# Nanobody mutations at a helical face of a nucleotidyltransferase domain

The surface covered by the nanobody consists mainly of two helical stretches, bordered by a short strand and the N-terminal loop. It mixes nonpolar side chains with acidic and basic ones, and belongs to a nucleotidyltransferase domain-containing protein from Phycisphaerales.

Target sequence: MGQRNNMLVINGVSFDLDAISSLCRRAGVVRAYLFGSILTDRFTPQSDVDILVETDADHRPGLLALGGLQMDLSELVGRTVHLSMLSGVPMEDRRRLLSGARVLDAA

Starting nanobody: QVQLAESGGGLVQPGGSLRLSCSASGGTSRIYFMGWYRQAPGKQRELVASISMLASGYTNYADSVKGRFTISRDNVEKRVYLEMNNLKPEDTAVYYCNAADSRADYWGQGTQVTVSS

In silico complex, binder last:
Amino acid sequence: MGQRNNMLVINGVSFDLDAISSLCRRAGVVRAYLFGSILTDRFTPQSDVDILVETDADHRPGLLALGGLQMDLSELVGRTVHLSMLSGVPMEDRRRLLSGARVLDAA
Amino acid sequence: QVQLAESGGGLVQPGGSLRLSCSASGGTSRIYFMGWYRQAPGKQRELVASISMLASGYTNYADSVKGRFTISRDNVEKRVYLEMNNLKPEDTAVYYCNAADSRADYWGQGTQVTVSS
């Protein structure tokens, strides 16, 4: 473990990348992205934070694991987080969604 | 700052049971995981079980212990338990309590579990 936090701040919301990576990995998520209003000037104090997750094709987490991850990320981030799975996005929309997304990557 | 205190280890016959306990103190409000790792002589430390200390309480287990070990928590007291059933000689190891917050992992001093006939 590093002794230094990887912190990303966007629109006044703090994202502890090491903690997010740890929560995601334990839930079977291989990559997470920010998308939606958090990345724009339309984000408000009432806005949810949208997070898109990629999972291993062979080891997809169940609904309980994803629900738990959503609850834990919401507590960690201090705002309501809405999780979406990349596999649940229609194939024709994925390129556009990912092109505007920001990777939540702890180095 | 965070201090972990383990208890519950010991010597047990194969097929027996043990219950490990760990409490966290010293600035514990930001701990997001607690759990147990183990290390046998000459082997690397490996995850045994972990539990979210956030809202979900979601648990994870190593494949080698699934169905035999159960992790649980008292999130108010920042305490976790490991119920170890149907113990086998290959479970013999030093068991370390682990906690994680945004800054670091913290480790207990370890408690010996020995499964021997």
């Amino acid at each position: 473990m590093g002794q230094r936090n990887n912190m990303l701040v966007i629109n006044g919301v703090s994202f502890d990348l090491d903690a997010i990576s740890s929560l995601c990995r334990r839930a079977g998520v291989v990559r997470a992205y920010l998308f939606g209003s958090i990345l724009t000037d339309r984000f408000t104090p009432q806005s949810d934070v949208d997070i898109l997750v990629e999972t291993d094709a062979d080891h997809r987490p169940g609904l309980l694991a994803l629900g738990g991850l959503q609850m834990d990320l919401s507590e960690l981030v201090g705002r309501t987080v809405h999780l979406s799975m990349l596999s649940g996005v229609p194939m024709e929309d994925r390129r556009r969604l990912l092109s505007g997304a920001r990777v939540l990557d702890a180095a | 700052q965070v201090q972990l205190a383990e208890s519950g280890g010991g010597l047990v016959q194969p097929g027996g049971s043990l219950r490990l306990s760990c409490s966290a103190s010293g600035g514990t409000s930001r701990i997001y995981f607690m759990g147990w790792y183990r290390q046998a002589p000459g082997k690397q430390r490996e995850l045994v079980a972990s539990i979210s200390m956030l809202a979900s309480g979601y648990t994870n287990y190593a494949d080698s212990v699934k169905g035999r070990f159960t992790i649980s928590r008292d999130n108010v007291e920042k305490r976790v338990y490991l119920e170890m059933n149907n113990l086998k000689p290959e479970d013999t190891a030093v068991y370390y309590c682990n906690a994680a917050d945004s800054r670091a992992d913290y480790w207990g001093q370890g408690t010996q579990v020995t499964v021997s006939s």

Residues are numbered sequentially along each chain, without an antibody numbering scheme. All structures and all gains or losses in binding are computed, and none has been checked by measurement. Each variant is compared with the parent, the best design up to that point. The starting nanobody has no reliably modelled position on the target.

## CDR loops and the helical face

The first variant has arginine in place of Tyr58, asparagine in place of Ser102 and arginine in place of Asp105, and its predicted binding is weaker. Neither it nor the parent docks reliably, so contacts cannot explain the difference.

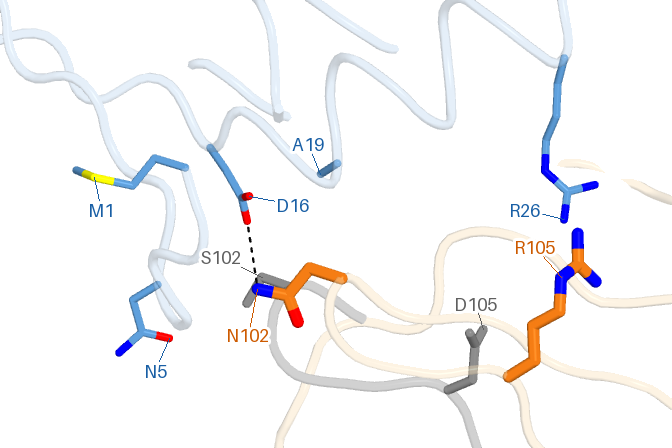
Asparagine at 102 and arginine at 105 are shown with target Asn5, Asp16, Ala19 and Arg26, with old side chains in gray, new ones in orange and target residues in blue. These views use one predicted model apiece and draw its polar contacts as dashes; the text counts only contacts that most of the models share.

With isoleucine in place of Tyr32, predicted affinity rises sharply. The nanobody now takes a defined position, with Ile32 in CDR1 resting on target Ala19 and Leu23. A branched hydrocarbon plausibly suits this nonpolar patch, although the uncertain starting model leaves the role of tyrosine unknown. This variant becomes the parent.

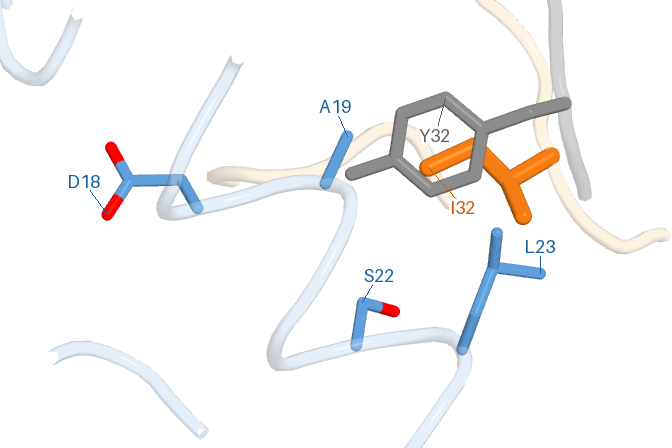
Isoleucine at 32 is shown with target Asp18, Ala19, Ser22 and Leu23.

Tyrosine in place of each of Phe33, Ala55 and Ser102 is expected to hurt greatly. In the parent, Phe33 lies against target Leu23 and Arg26, Ala55 against Met71 and Glu75, and Ser102 against Asp18 and Ala19. The variant has no dependable binding mode. Added bulk may crowd the interface, but no single tyrosine can be blamed.

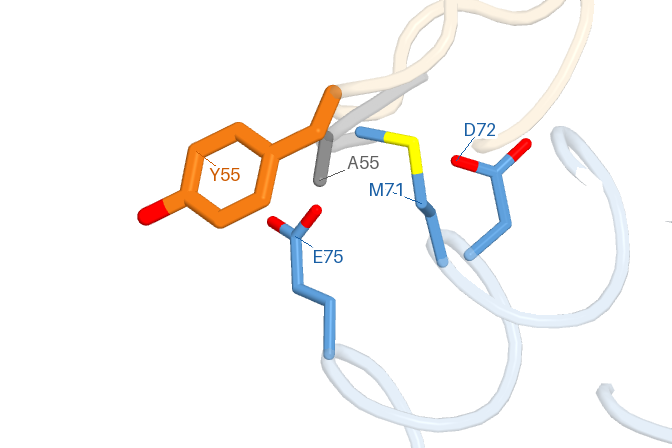
Tyrosine at 55 is shown with target Met71, Asp72 and Glu75.

Lysine in place of Ala55, together with asparagine in place of Arg103, makes predicted binding much weaker. The parent's Ala55 backbone hydrogen-bonds to target Asp72 and Glu75, while its Arg103 touches target Gln3. Lysine might seem suited to those acidic neighbours, yet the variant cannot be placed with confidence and the cause remains unclear.

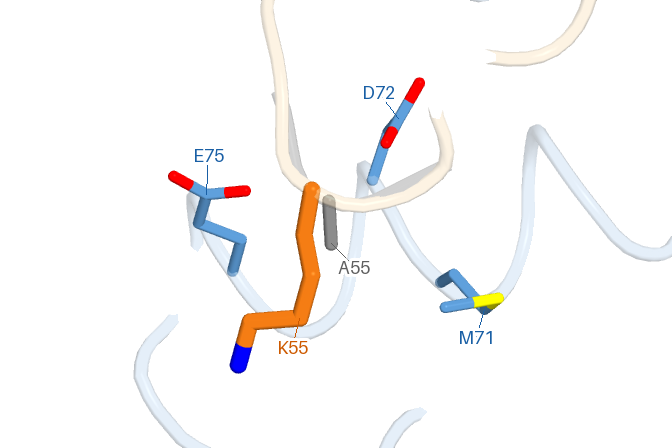
Lysine at 55 is shown with target Met71, Asp72 and Glu75.

Given tyrosine in place of Ile32, leucine in place of Tyr58 and asparagine in place of Arg103, predicted affinity falls. Position 32 keeps target Ala19 but loses Leu23, position 58 keeps Ala65 but loses Leu64, and Asn103 only grazes Arg4. Nanobody Ser56 and Ser102 also lose packing. These losses seem to outweigh a new salt bridge from nanobody Arg30 to target Glu75 and a hydrogen bond from nanobody Ser50 to target Arg26.

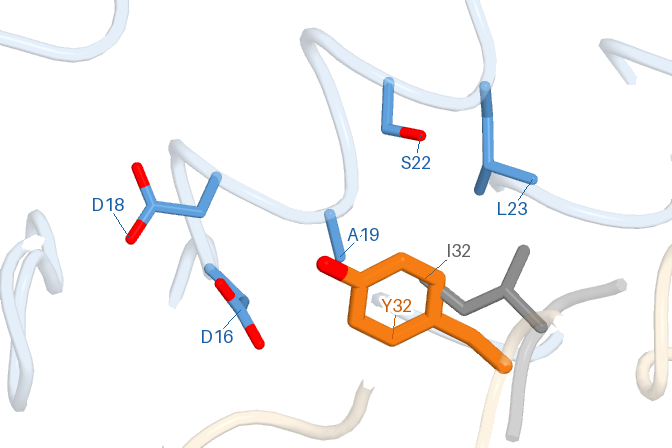
Tyrosine at 32 is shown with target Asp16, Asp18, Ala19, Ser22 and Leu23.

## CDR2 position 54

Glycine in place of Leu54 lowers predicted affinity steeply. Leucine touches target Leu23, Asp72 and Glu75, spanning both helices. Without it the nanobody adopts a different pose, in which Gly54 hardly reaches target His82. The leucine side chain therefore appears to hold the binder in position.

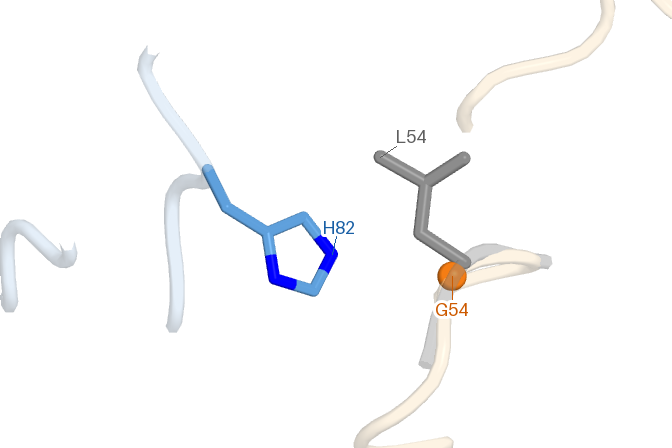
Glycine at 54 is shown with target His82, with the old binder laid onto the new pose.

With alanine in place of Leu54, predicted binding is also weaker, though less severely. The nanobody again shifts, and Ala54 packs against target His82. A methyl group is apparently too small to replace leucine, which stays in the parent.

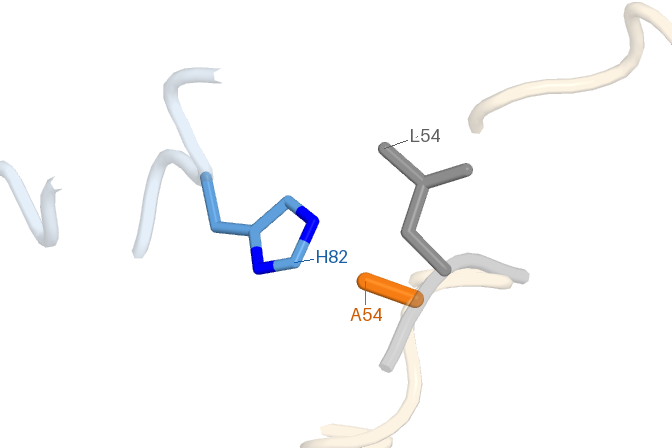
Alanine at 54 is shown with target His82, with the old binder laid onto the new pose.

## Contacts around target Arg26 and Arg4

Tyrosine in place of Ile32, leucine in place of Phe33 and lysine in place of Ala55 are together expected to help. Tyr32 and Lys55 keep the contacts of their predecessors, while Leu33 adds target Ser22 to Leu23 and Arg26. Nanobody Tyr37 gains a hydrogen bond to target Arg26, and the backbones of nanobody Asp101 and Ala104 bond to target Arg4, although Leu54 and Ser102 give up some packing.

All three mutations are carried forward. Tyr32 and Lys55 each appeared in an unfavorable variant earlier, so their effects may depend on the accompanying residues.

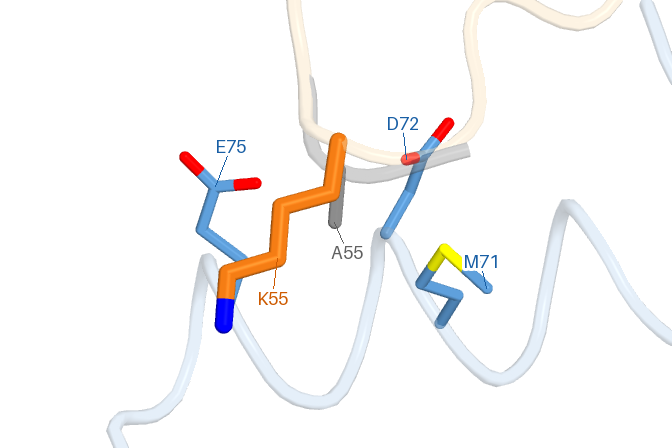
Lysine at 55 is shown with target Met71, Asp72 and Glu75.

Glutamate in place of Ala100 and asparagine in place of Arg103 give stronger predicted binding. Ala100 has no steady contact, whereas Glu100 forms salt bridges with target Arg4 and Arg26 and a hydrogen bond with Ser22. Position 103 goes from brushing target Arg4 to a backbone-to-backbone hydrogen bond with it, and nanobody Ser102 bonds to target Asp16. Adding an acid and removing a positive charge plausibly suits this basic region, though the two contributions are not separated. This variant is the new parent.

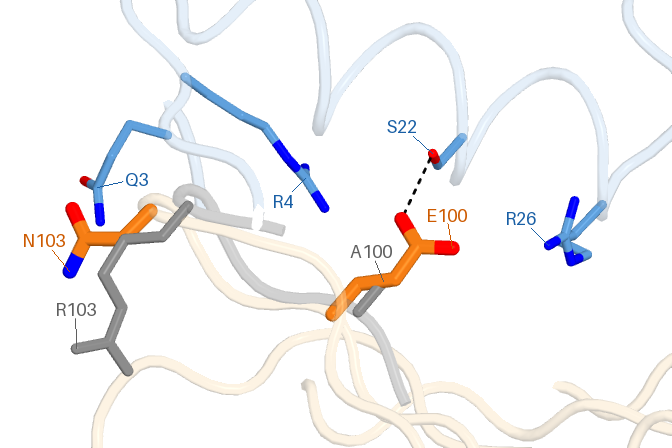
Glutamate at 100 and asparagine at 103 are shown with target Gln3, Arg4, Ser22 and Arg26.

## CDR2 along the acidic helix

Arginine in place of both Lys55 and Tyr58 leaves predicted affinity essentially unchanged. Arg55 keeps the packing on target Met71 and the backbone bonds to Asp72 and Glu75, and adds packing and a salt bridge with Glu75. Arg58 touches target Ala65, as tyrosine does. The extra charge pair brings no evident net benefit, and the parent is retained.

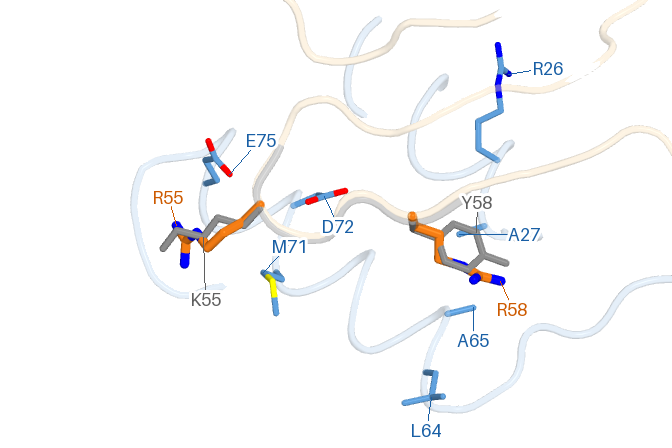
Arginines at 55 and 58 are shown with target Leu64, Ala65, Met71, Asp72 and Glu75.

With phenylalanine in place of Lys55 and arginine in place of Ser56, predicted binding is far weaker. No reliable pose remains. In the parent, Ser56 sits against target Gly68 and bonds to Asp72 through both backbone and side chain. Arginine may be too large for that close approach, but the aromatic ring at 55 could also be responsible.

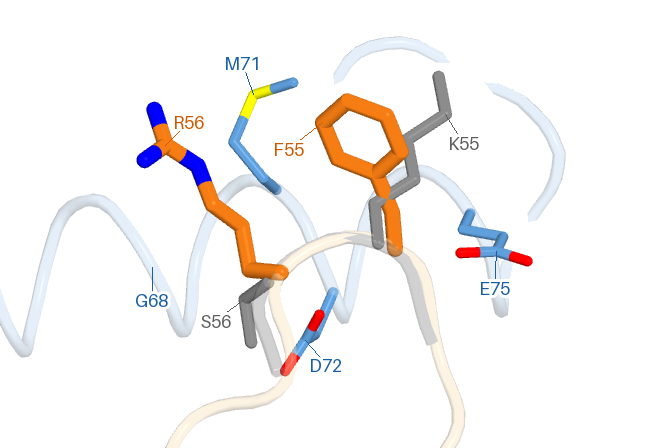
Phenylalanine at 55 and arginine at 56 are shown with target Gly68, Met71, Asp72 and Glu75.

## CDR3 at the N-terminal loop

Threonine in place of Asp101, alanine in place of Ser102 and arginine in place of Asn103 cause a large fall in predicted affinity. Position 103 keeps its backbone bond to target Arg4, but nanobody positions 101 and 104 lose theirs. Ala102 lacks the hydroxyl that bonds to target Asp16. Nanobody Lys55 also loses its bond to target Asp72, while nanobody Arg30 pairs with Glu75. A thinner hydrogen-bond network and a more positive loop beside target Arg4 probably both contribute.

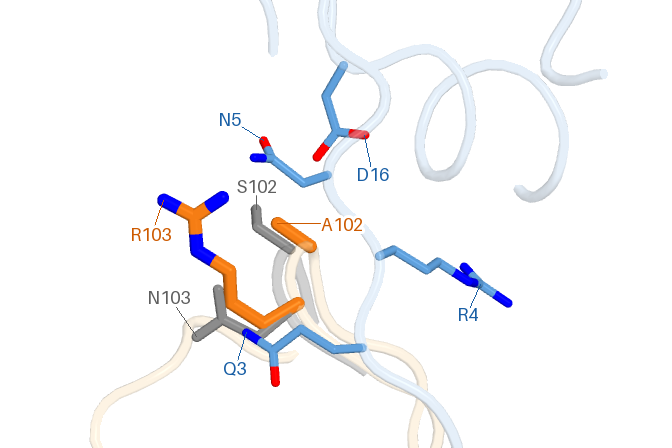
Alanine at 102 and arginine at 103 are shown with target Gln3, Arg4, Asn5 and Asp16.

## CDR1 position 33 and its neighbours

Phenylalanine in place of Leu33, a single reversion, is expected to hurt considerably. The ring still meets target Leu23 and Arg26 but misses Ser22. Nanobody Tyr32 loses a hydrogen bond to target Arg4 and its packing on Leu23, and nanobody Tyr37 loses its bond to Arg26. New contacts by nanobody Arg30, Tyr32 and Leu54 do not compensate. This isolates leucine's value in the current parent, where its smaller size may let neighbouring residues seat properly.

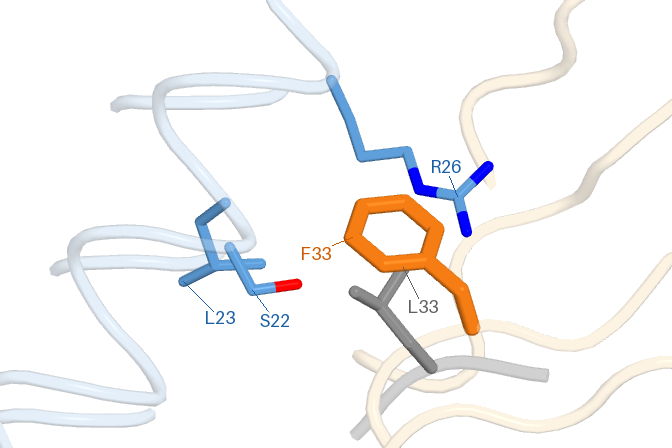
Phenylalanine at 33 is shown with target Ser22, Leu23 and Arg26.

Predicted affinity drops heavily with arginine in place of Leu33 and aspartate in place of Ser50. Arg33 loses target Ser22 and Leu23 and puts a positive charge next to Arg26. Asp50 forms a salt bridge with that arginine, which serine scarcely touches, and nanobody Tyr58 reaches target Leu64. However, nanobody Glu100 loses both of its salt bridges. Repulsion and the disrupted charge pairing likely outweigh the gains.

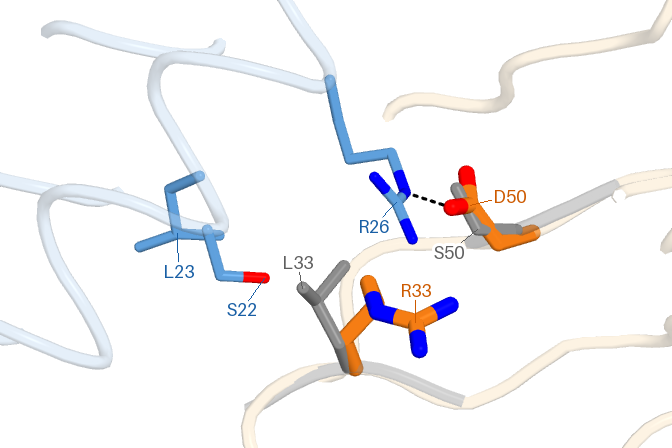
Arginine at 33 and aspartate at 50 are shown with target Ser22, Leu23 and Arg26.

Methionine in place of Leu33 and asparagine in place of Leu54 yield much weaker predicted binding. The parent's leucines rest on target Ser22, Leu23 and Arg26 and on Asp72 and Glu75, respectively, whereas the variant finds no convincing position. Disturbing packing on both helices may be the cause, although neither mutation is isolated.

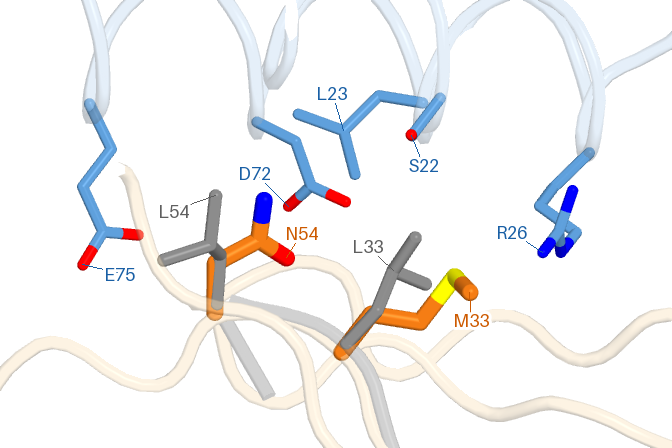
Methionine at 33 and asparagine at 54 are shown with target Ser22, Leu23, Arg26, Asp72 and Glu75, with the variant laid onto the earlier design's pose.

## Polar contacts of CDR2 and CDR3

With glutamate in place of Ser56, valine in place of Tyr58 and aspartate in place of Glu100, predicted affinity falls markedly. The variant does not dock reliably, so any explanation is tentative. Glu56 could repel target Asp72, where serine makes hydrogen bonds, and valine might not reach target Ala65. Asp100 may be too short to bridge target Arg4 and Arg26.

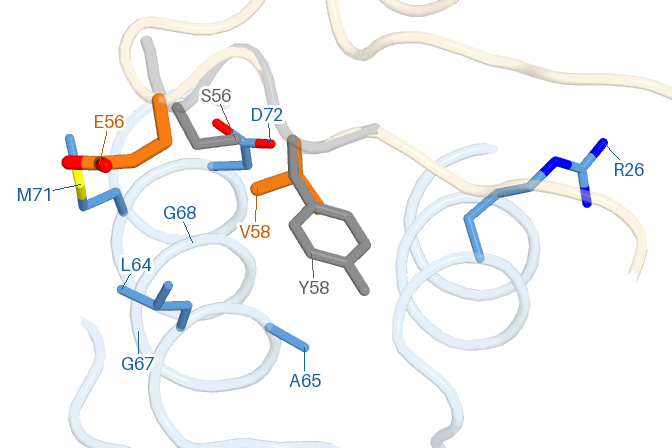
Glutamate at 56 and valine at 58 are shown with target Leu64, Ala65, Gly68, Met71 and Asp72, with the variant laid onto the earlier design's pose.

## The resulting interface

The best design overall differs from the start by Leu33, Lys55, Glu100 and Asn103, with position 32 back to tyrosine. Its interface is confidently modelled, and its predicted binding is far stronger than that of the starting nanobody.

Final nanobody: QVQLAESGGGLVQPGGSLRLSCSASGGTSRIYLMGWYRQAPGKQRELVASISMLKSGYTNYADSVKGRFTISRDNVEKRVYLEMNNLKPEDTAVYYCNAEDSNADYWGQGTQVTVSS

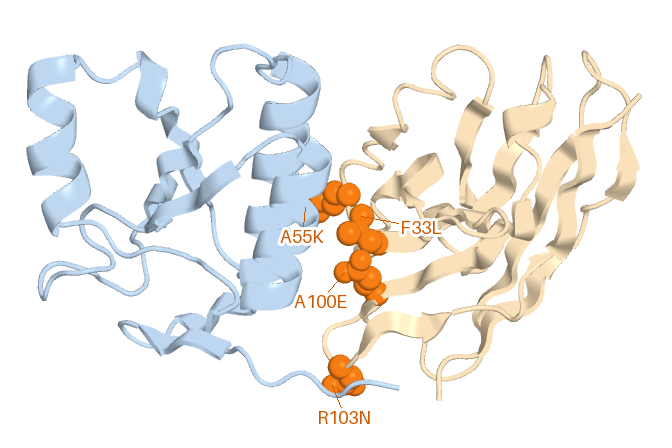
The final complex has the target in pale blue, the binder in pale orange and side chains that differ from the start as orange spheres.

The predictions favor a binder that packs on both helices and satisfies the charges around them. Target Ala19, Ser22, Leu23 and Arg26 are best met by leucine at nanobody position 33, alongside tyrosine at 32. Target Arg4 and Arg26 suit a glutamate at 100 that reaches both. Nanobody Tyr37 supports this with a hydrogen bond to target Arg26, Asp105 with a salt bridge to Arg4, and the CDR3 backbone and Ser102 with bonds to Arg4 and Asp16.

On the acidic helix, the models favor leucine at 54 against target Asp72 and Glu75, and a small hydrogen-bonding serine at 56. Positions 55 and 58 tolerate a joint change to arginine. The predictions argue against shrinking Leu54 or placing phenylalanine at 33. Less certainly, since these changes come in combinations, they disfavor aromatics at 55, long charged residues at 56, a shorter acid at 100 and added positive charge near target Arg4 or Arg26.